# Side-chain swaps in an antibody against a CopG domain protein

An arginine sits in a loop between two helices, with another arginine on one side and a proline on the other. It is the landmark of this site on the target, a bacterial ribbon-helix-helix protein CopG domain-containing protein. The binder is an antibody Fv, with heavy (HC) and light (LC) chains. All structures and outcomes here are computed, and none comes from a bench measurement.

Target: MMAMMEGRCYERHDFQVLVLQEFGKRRPRSPEETKRLQEEYLRLLEEIPRMWEEFVEKHKNIYERFGYLDVVVHDDLRVERKKLQRGRPKEEKSKSYRITVRLDDELYELLQKYCQTKNMSESEAVRQLISELKWKRF

Starting design: VH: QVQLQESGPGLVKPSQTLSLTCSFSGFSLSTNLFIAGWIRQPSGKGLEWLAHIFTDGITYYNPSLKSRLTISKDTSKNQVSLKITSVTAADTAVYFCARINLISQGFASWGQGTLVTVSS VL: DIQMTQSTSSLSASVGDRVTITCRASQSIDDRLNWYQQKPGKAVKLLIYWASLLQSGVPSRFSGSGSGTDYTLTISSLQQEDFATYFCQQFENLPLTFGQGTKLEIK

This is the structural model for those sequences.
């Protein structure tokens, strides 16, 4: 059984990363297959906005309430919402940790520019940037 | 055929900002999806990946230089650029731009490189 | 970070020889490895991608093999134009990293 790509998607960009990561498991076996896969990749990039819009619409009550959707991407690129296990309480509330940091002027200006570009609050931007660490190796 | 050409200052003084430009021909950055990046090679040494940028503007940087690097694109000019701030002699190298193939994940098209020397 | 080690920095060979260049990753990279050829003053050329697939326009005397952490580039019958420096590169994780290079010289 192949591992599925899973992740929390706040916006289309998060969703695109997951879908493309799942597509990226397709390794080419020949130069001809490499070309075919590249064509499929380009078509997939064109379809992702519609896929996201349809997914958000399908789950709009949840998305409006939480500001994100937990997504599972299957090996055939079908997407579904990750279902919560019944009866298991959260070990801790998902936003129960608070951090406080001091930023110098340069970092603060970068954060403000990012917030303006993405139309986000400072808290939302920080949470998104931290969530992106899941694609990085330490 | 896709061709890439680096353009740079040749000589930069320590503490200044190094600016590099990669011009594409035979491949339109405004109509194609792409990943483009920068690699450098100090004299007699190995290759070091610096950064790459996707069509949608997402960027990745080598963490050893992350705070000093900025990669950007100008698709109307068919160009990708790199800036390195606060340069030292350790930044003296030949700088290459390259296009990353989406499926092979390889640097499939490289420029010929441009030498940048950091010297007072 | 994934370190890529080419244990041989320089290798001498004659035209017609079969040459093997090795590359070892500090962890499994699941065939996410490319091979490049570099000649002074020239654009670097991609030779092999995904450990074993031949890039378009690259002569069939080049081949790649290996798995896990150990990978090999083979030139089956060395030609005059093959004297160059060869690098491996992993794309399993960022940062993308290269081996130190193996310079192939005329014996």
């Amino acid at each position: 059984m192949m591992a599925m790509m899973e992740g929390r998607c706040y916006e289309r960009h998060d969703f695109q990363v997951l879908v493309l990561q799942e597509f990226g498991k397709r390794r080419p076996r020949s130069p001809e297959e490499t070309k075919r896969l590249q064509e499929e990749y380009l078509r997939l990039l064109e379809e992702i906005p519609r896929m996201w819009e349809e997914f958000v619409e399908k789950h709009k009550n949840i998305y409006e309430r939480f500001g994100y959707l937990d997504v599972v991407v299957h090996d055939d690129l079908r997407v579904e919402r990750k279902k919560l296990q019944r009866g298991r309480p959260k070990e801790e509330k998902s936003k129960s940790y608070r951090i406080t940091v001091r930023l110098d002027d340069e970092l603060y200006e970068l954060l403000q520019k990012y917030c303006q570009t993405k139309n986000m609050s400072e808290s939302e931007a920080v949470r998104q940037l931290i969530s992106e660490l899941k694609w990085k190796r330490f | 055929q896709v061709q890439l050409q680096e353009s740079g200052p040749g000589l930069v003084k320590p503490s200044q900002t190094l600016s590099l430009t990669c011009s594409f021909s035979g491949f339109s950055l405004s109509t194609n999806l792409f990943i483009a990046g920068w690699i450098r090679q100090p004299s007699g040494k190995g290759l070091e990946w610096l950064a790459h940028i996707f069509t949608d503007g997402i960027t990745y940087y080598n963490p050893s230089l992350k705070s000093r690097l900025t990669i950007s694109k100008d698709t109307s000019k068919n160009q990708v650029s790199l800036k390195i701030t606060s340069v030292t002699a350790a930044d003296t190298a030949v700088y290459f731009c390259a296009r990353i193939n989406l499926i092979s994940q390889g640097f499939a098209s490289w420029g010929q490189g441009t030498l940048v020397t950091v010297s007072s | 970070d994934i370190q890529m080690t080419q244990s041989t920095s320089s290798l001498s060979a004659s035209v017609g020889d079969r040459v093997t260049i090795t590359c070892r990753a500090s962890q499994s990279i699941d065939d996410r490895l490319n091979w490049y050829q570099q000649k002074p003053g020239k654009a670097v050329k991609l030779l092999i991608y995904w450990a074993s697939l031949l890039q378009s326009g690259v002569p069939s005397r080049f081949s790649g093999s290996g798995s896990g952490t150990d990978y090999t580039l083979t030139i089956s019958s060395l030609q005059q134009e093959d004297f160059a420096t060869y690098f491996c590169q992993q794309f399993e994780n960022l940062p993308l990293t290269f081996g130190q290079g193996t310079k192939l010289e005329i014996k």

Numbering runs sequentially along each chain rather than by an antibody scheme. In the starting design, our first running best, the LC meets that arginine, target R27, and its loop, while the HC rests mostly against the helix from target T34 to L45.

1. How does the HC L33I + HC D56E + LC Y49Q variant stack up against the running best? Result: behind it on predicted binding. Originally, HC L33 in CDR-H1 rests on target L45, HC D56 in CDR-H2 grazes target H13, and framework residue LC Y49 packs against and hydrogen-bonds to target T34. The variant has no reliable pose, so the blame cannot be divided. We keep the starting design.

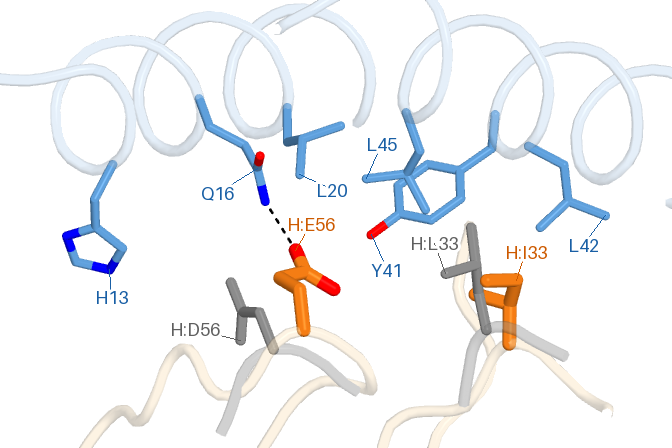
HC L33I + HC D56E near target H13, Q16 and L45, with old side chains gray, new ones orange and target residues blue. These views use one predicted model apiece and draw its polar contacts as dashes; the discussion ignores those that don't recur across predictions.

2. Does HC L33K + HC L102P + LC D30W make the complex less stable? Result: no, it is predicted to become more stable. HC K33 trades target L45 for L42 and a salt bridge with E46. In CDR-H3, HC P102 keeps target Y41 and adds Q38. In CDR-L1, LC W30 loses the aspartate's faint contact with target R27. The new charge pair plausibly helps, but the pose shifts and no swap is tested alone. All three carry forward.

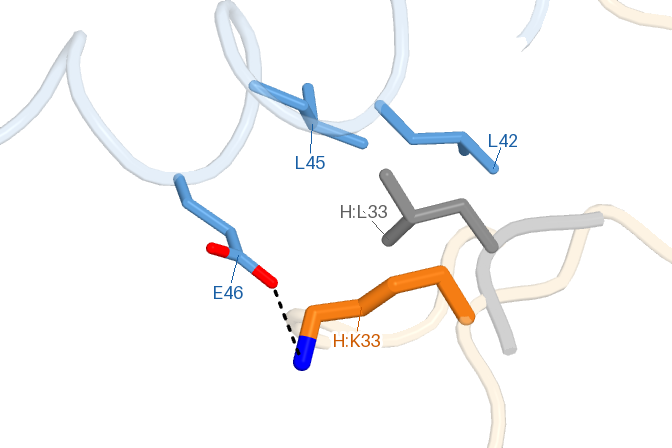
HC L33K beside target L42, L45 and E46.

3. Any binding penalty from LC D31R? Result: yes, a large predicted penalty. LC D31 in CDR-L1 lies against target R27 and forms a salt bridge with it. Arginine probably turns that attraction into repulsion, and the variant cannot be placed with confidence. The aspartate stays.

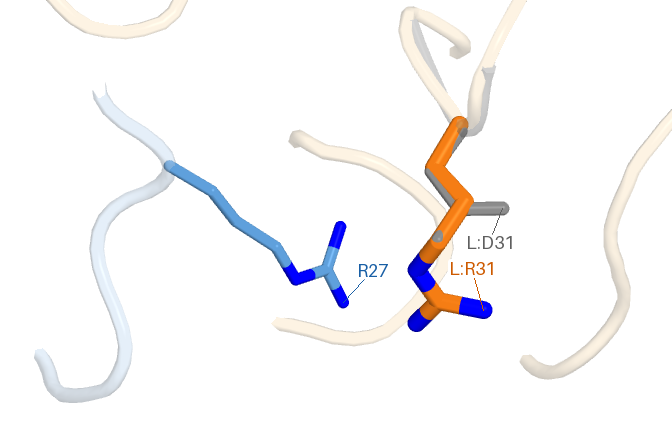
LC D31R with target R27, laid onto the earlier design's pose.

4. Where does LC D31W + LC W50H stand against the running best? Result: far behind it in predicted binding. One swap removes the charge that pairs with target R27. The other shrinks the CDR-L2 ring that covers target R27 and P28. Either loss could matter, and there is no dependable pose to separate them. Neither swap is kept.

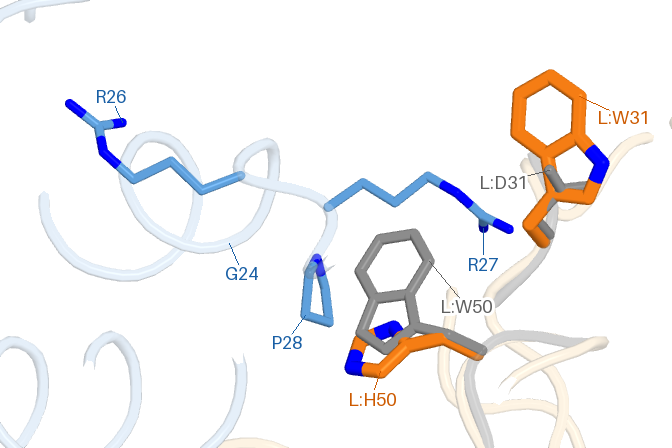
LC D31W + LC W50H near target R26, R27 and P28, laid onto the earlier pose.

5. Does LC S52D destabilize the association? Result: no, the modelled association becomes more stable. The CDR-L2 serine only brushes target R27, whereas aspartate forms a salt bridge with it in a shifted pose. Arginine's broad guanidinium group can engage more than one carboxylate, which may explain the gain. This variant becomes the running best.

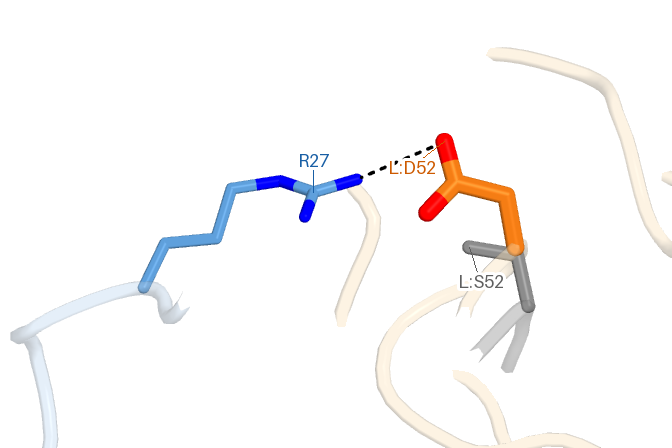
LC S52D beside target R27.

6. Is there a binding cost to LC W50Y? Result: yes, a predicted cost. Both residues pack against target R27 and P28 and make a backbone hydrogen bond to R27, so these contacts do not explain the drop. The pose shifts, and tyrosine's smaller ring may cover the loop less well. Tryptophan stays.

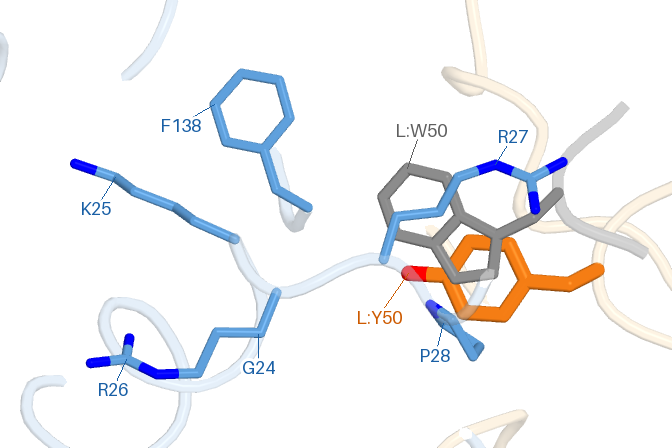
LC W50Y with the target stretch from G24 to P28.

7. How does LC Q55E + LC E92N compare with the running best? Result: roughly level on predicted binding. LC positions 55 in CDR-L2 and 92 in CDR-L3 make no lasting target contact before or after, although the pose moves. That probably explains why their charges matter little here. The running best is unchanged.

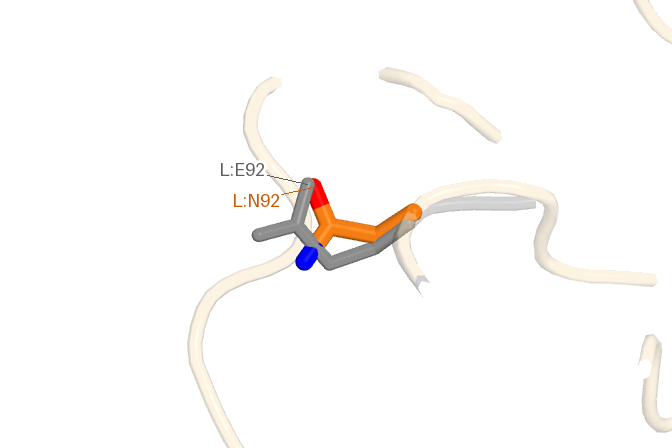
LC E92N, with the old binder laid onto the new pose and no target residue near enough to draw.

8. Does LC W50M + LC A51Y + LC E92M make the complex less stable? Result: yes, far less stable in the prediction. The LC loses its aromatic cover over target R27 and P28, and a bulky tyrosine replaces an alanine at the edge of target R27. LC E92 has no steady contact to lose. Lost packing or crowding could be responsible, but no trustworthy pose emerges. All three are dropped.

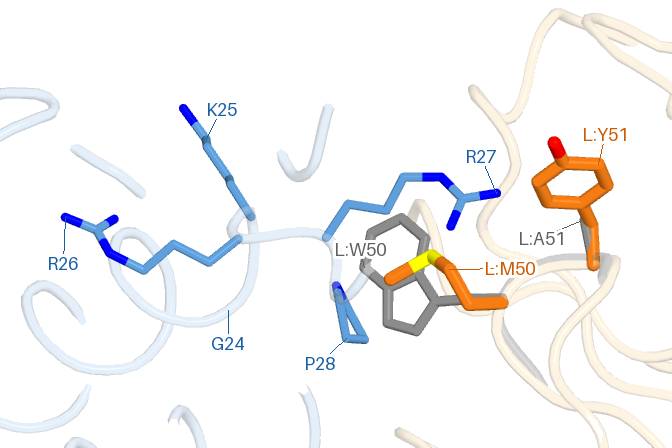
LC W50M + LC A51Y near target R27 and P28, laid onto the earlier pose.

9. Any penalty from HC I103D + LC A51E? Result: yes, a large one for predicted binding. HC I103 in CDR-H3 nestles among target P28, T34, L37 and Q38, where burying a charge would likely be costly. LC A51 only skims target R27. With the variant's placement uncertain, the glutamate's own effect is unknown. Both swaps are left behind.

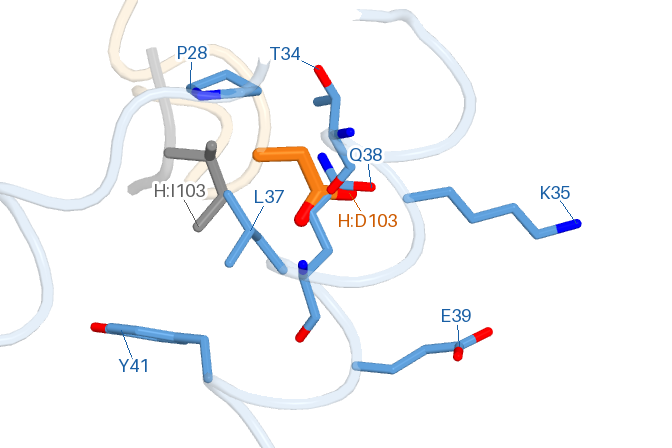
HC I103D among target P28, T34, L37 and Q38, laid onto the earlier pose.

10. How does HC N101Y fare against the running best? Result: behind it on computed binding. The CDR-H3 asparagine hardly reaches target Q38, while tyrosine packs against T34 and Q38. As the pose shifts, HC F54 meets target L20 and HC K33 regains a lapsed salt bridge with target E46, but HC D56 loses its hydrogen bond to target Q16. The contacts offer no clear explanation, and adding them evidently guarantees nothing. Asparagine stays.

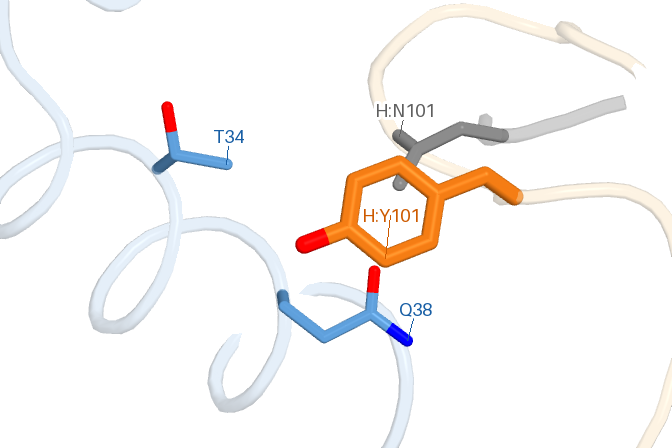
HC N101Y beside target T34 and Q38.

11. Does LC R32D weaken the association? Result: yes, it is predicted to become far less stable. LC R32 in CDR-L1 makes only glancing contact with target K25, and an acid near a lysine might look attractive. Yet the variant has no convincing pose, and that faint contact cannot account for so large a loss. Arginine stays.

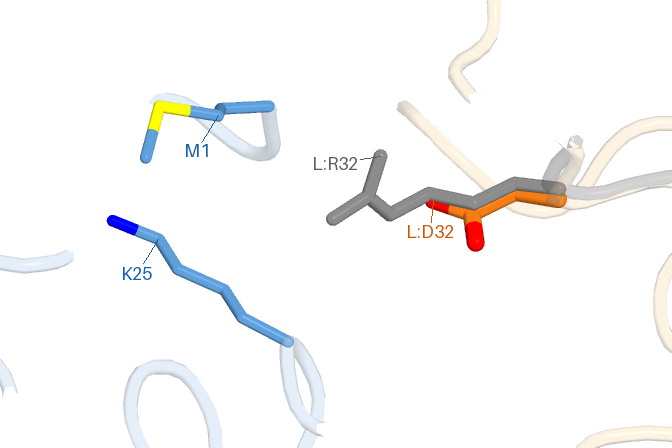
LC R32D near target M1 and K25, laid onto the earlier pose.

12. Any binding penalty from HC T55W? Result: none; it's a predicted bonus. The CDR-H2 threonine has no steady partner, but tryptophan reaches target L45, probably supplying useful hydrophobic packing. The pose also adjusts, and HC Q105 gains a hydrogen bond to the backbone of target G24. The swap carries forward.

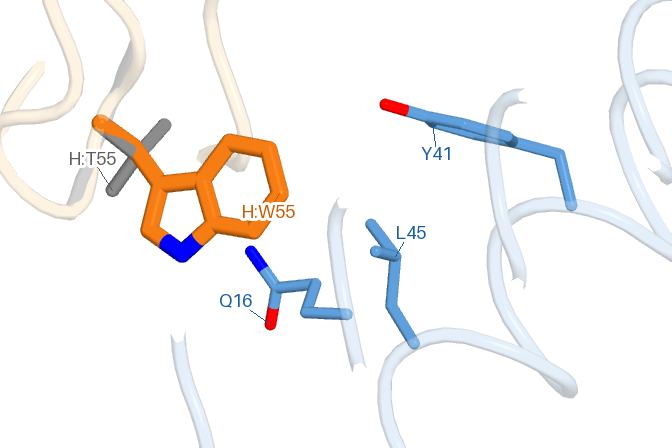
HC T55W near target Q16, Y41 and L45, with the old binder laid onto the new pose.

13. How does HC F54W + HC T59I + LC W50Y stack up? Result: far behind the running best in predicted binding. In CDR-H2, HC position 54 goes from grazing target Y41 to packing against L20, while HC position 59 stays out of contact. LC Y50 keeps the tryptophan's partners. The shifted pose separates HC I103 from target T34 and breaks the HC Q105 hydrogen bond. LC W50Y is unfavorable alone, so it likely contributes, though it may not explain everything. None is kept.

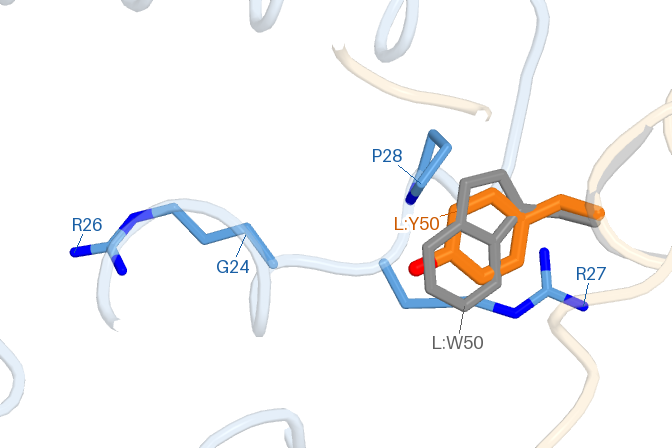
LC W50Y near target R27 and P28, with the old binder laid onto the new pose.

14. Does HC Y61N make the association less stable? Result: no, computed stability is about the same. Neither side chain at this CDR-H2 position holds a contact with the target, so the interface presumably has little to lose. The running best keeps its tyrosine.

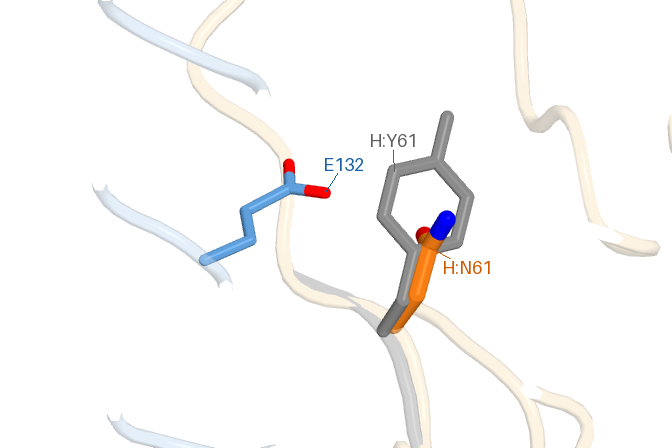
HC Y61N and target E132, with the old binder laid onto the new pose.

15. Is binding penalized by HC I103F + LC L53I? Result: no; the prediction is a gain. HC F103 keeps target P28 and L37, exchanging T34 and Q38 for the aromatic F23 and Y41. In CDR-L2, LC I53 keeps target P28 and S30 and adds R29 and P31. In the shifted pose, HC K33 leaves target L45 to pair with E46, HC F54 takes up target L45, and HC D56 and Q105 lose their hydrogen bonds. Better nonpolar fit is a reasonable inference, though neither swap is isolated. Both are kept.

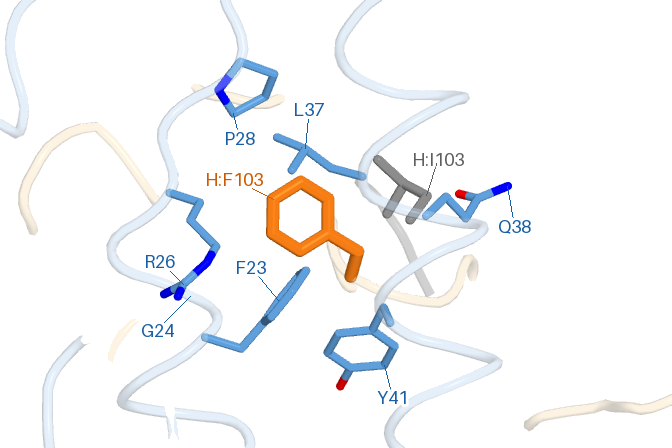
HC I103F among target F23, P28, L37 and Y41.

That last variant is the overall best, with a confidently modelled interface and predicted binding far ahead of the start. It carries HC L33K + T55W + L102P + I103F and LC D30W + S52D + L53I.

Final design: VH: QVQLQESGPGLVKPSQTLSLTCSFSGFSLSTNKFIAGWIRQPSGKGLEWLAHIFWDGITYYNPSLKSRLTISKDTSKNQVSLKITSVTAADTAVYFCARINPFSQGFASWGQGTLVTVSS VL: DIQMTQSTSSLSASVGDRVTITCRASQSIWDRLNWYQQKPGKAVKLLIYWADILQSGVPSRFSGSGSGTDYTLTISSLQQEDFATYFCQQFENLPLTFGQGTKLEIK

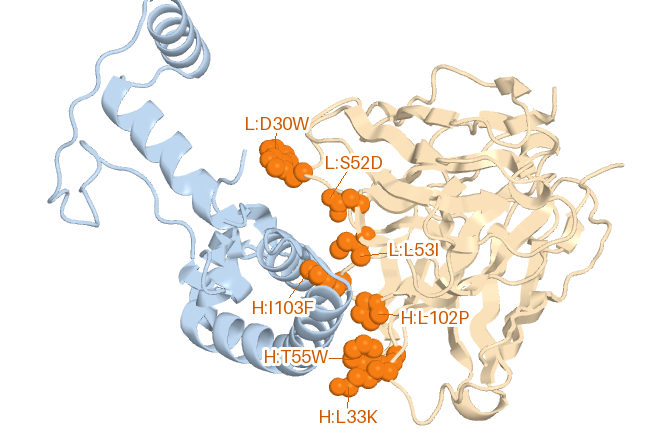
The final complex, with the target pale blue, the binder pale orange and side chains that differ from the start as orange spheres.

So what does this target want? Around target R27, the predictions favor acids and a broad aromatic ring: LC D31 and D52 for salt bridges, and LC W50 lying across target R27 and P28. Nonpolar LC I53 continues along the loop, LC Y49 rests on target T34, and in the final pose LC W30 reaches target M1 and M2.

Along the helices, the favored design is mostly hydrophobic. HC F103 sits among target F23, P28, L37 and Y41, HC P102 lies against target Q38, Y41 and L42, and HC W55 covers target L42 and L45. Charge pairs complete the arrangement, with HC K33 meeting target E46 and HC D56 meeting target R12.

The predictions argue against reversing the charge at LC D31 or LC R32, and against tyrosine at LC position 50 or HC position 101. An acid at HC position 103 also looks risky, though it is only tried alongside another swap. The swaps that leave predicted binding level, at LC positions 55 and 92 and HC position 61, all lie outside the contact surface.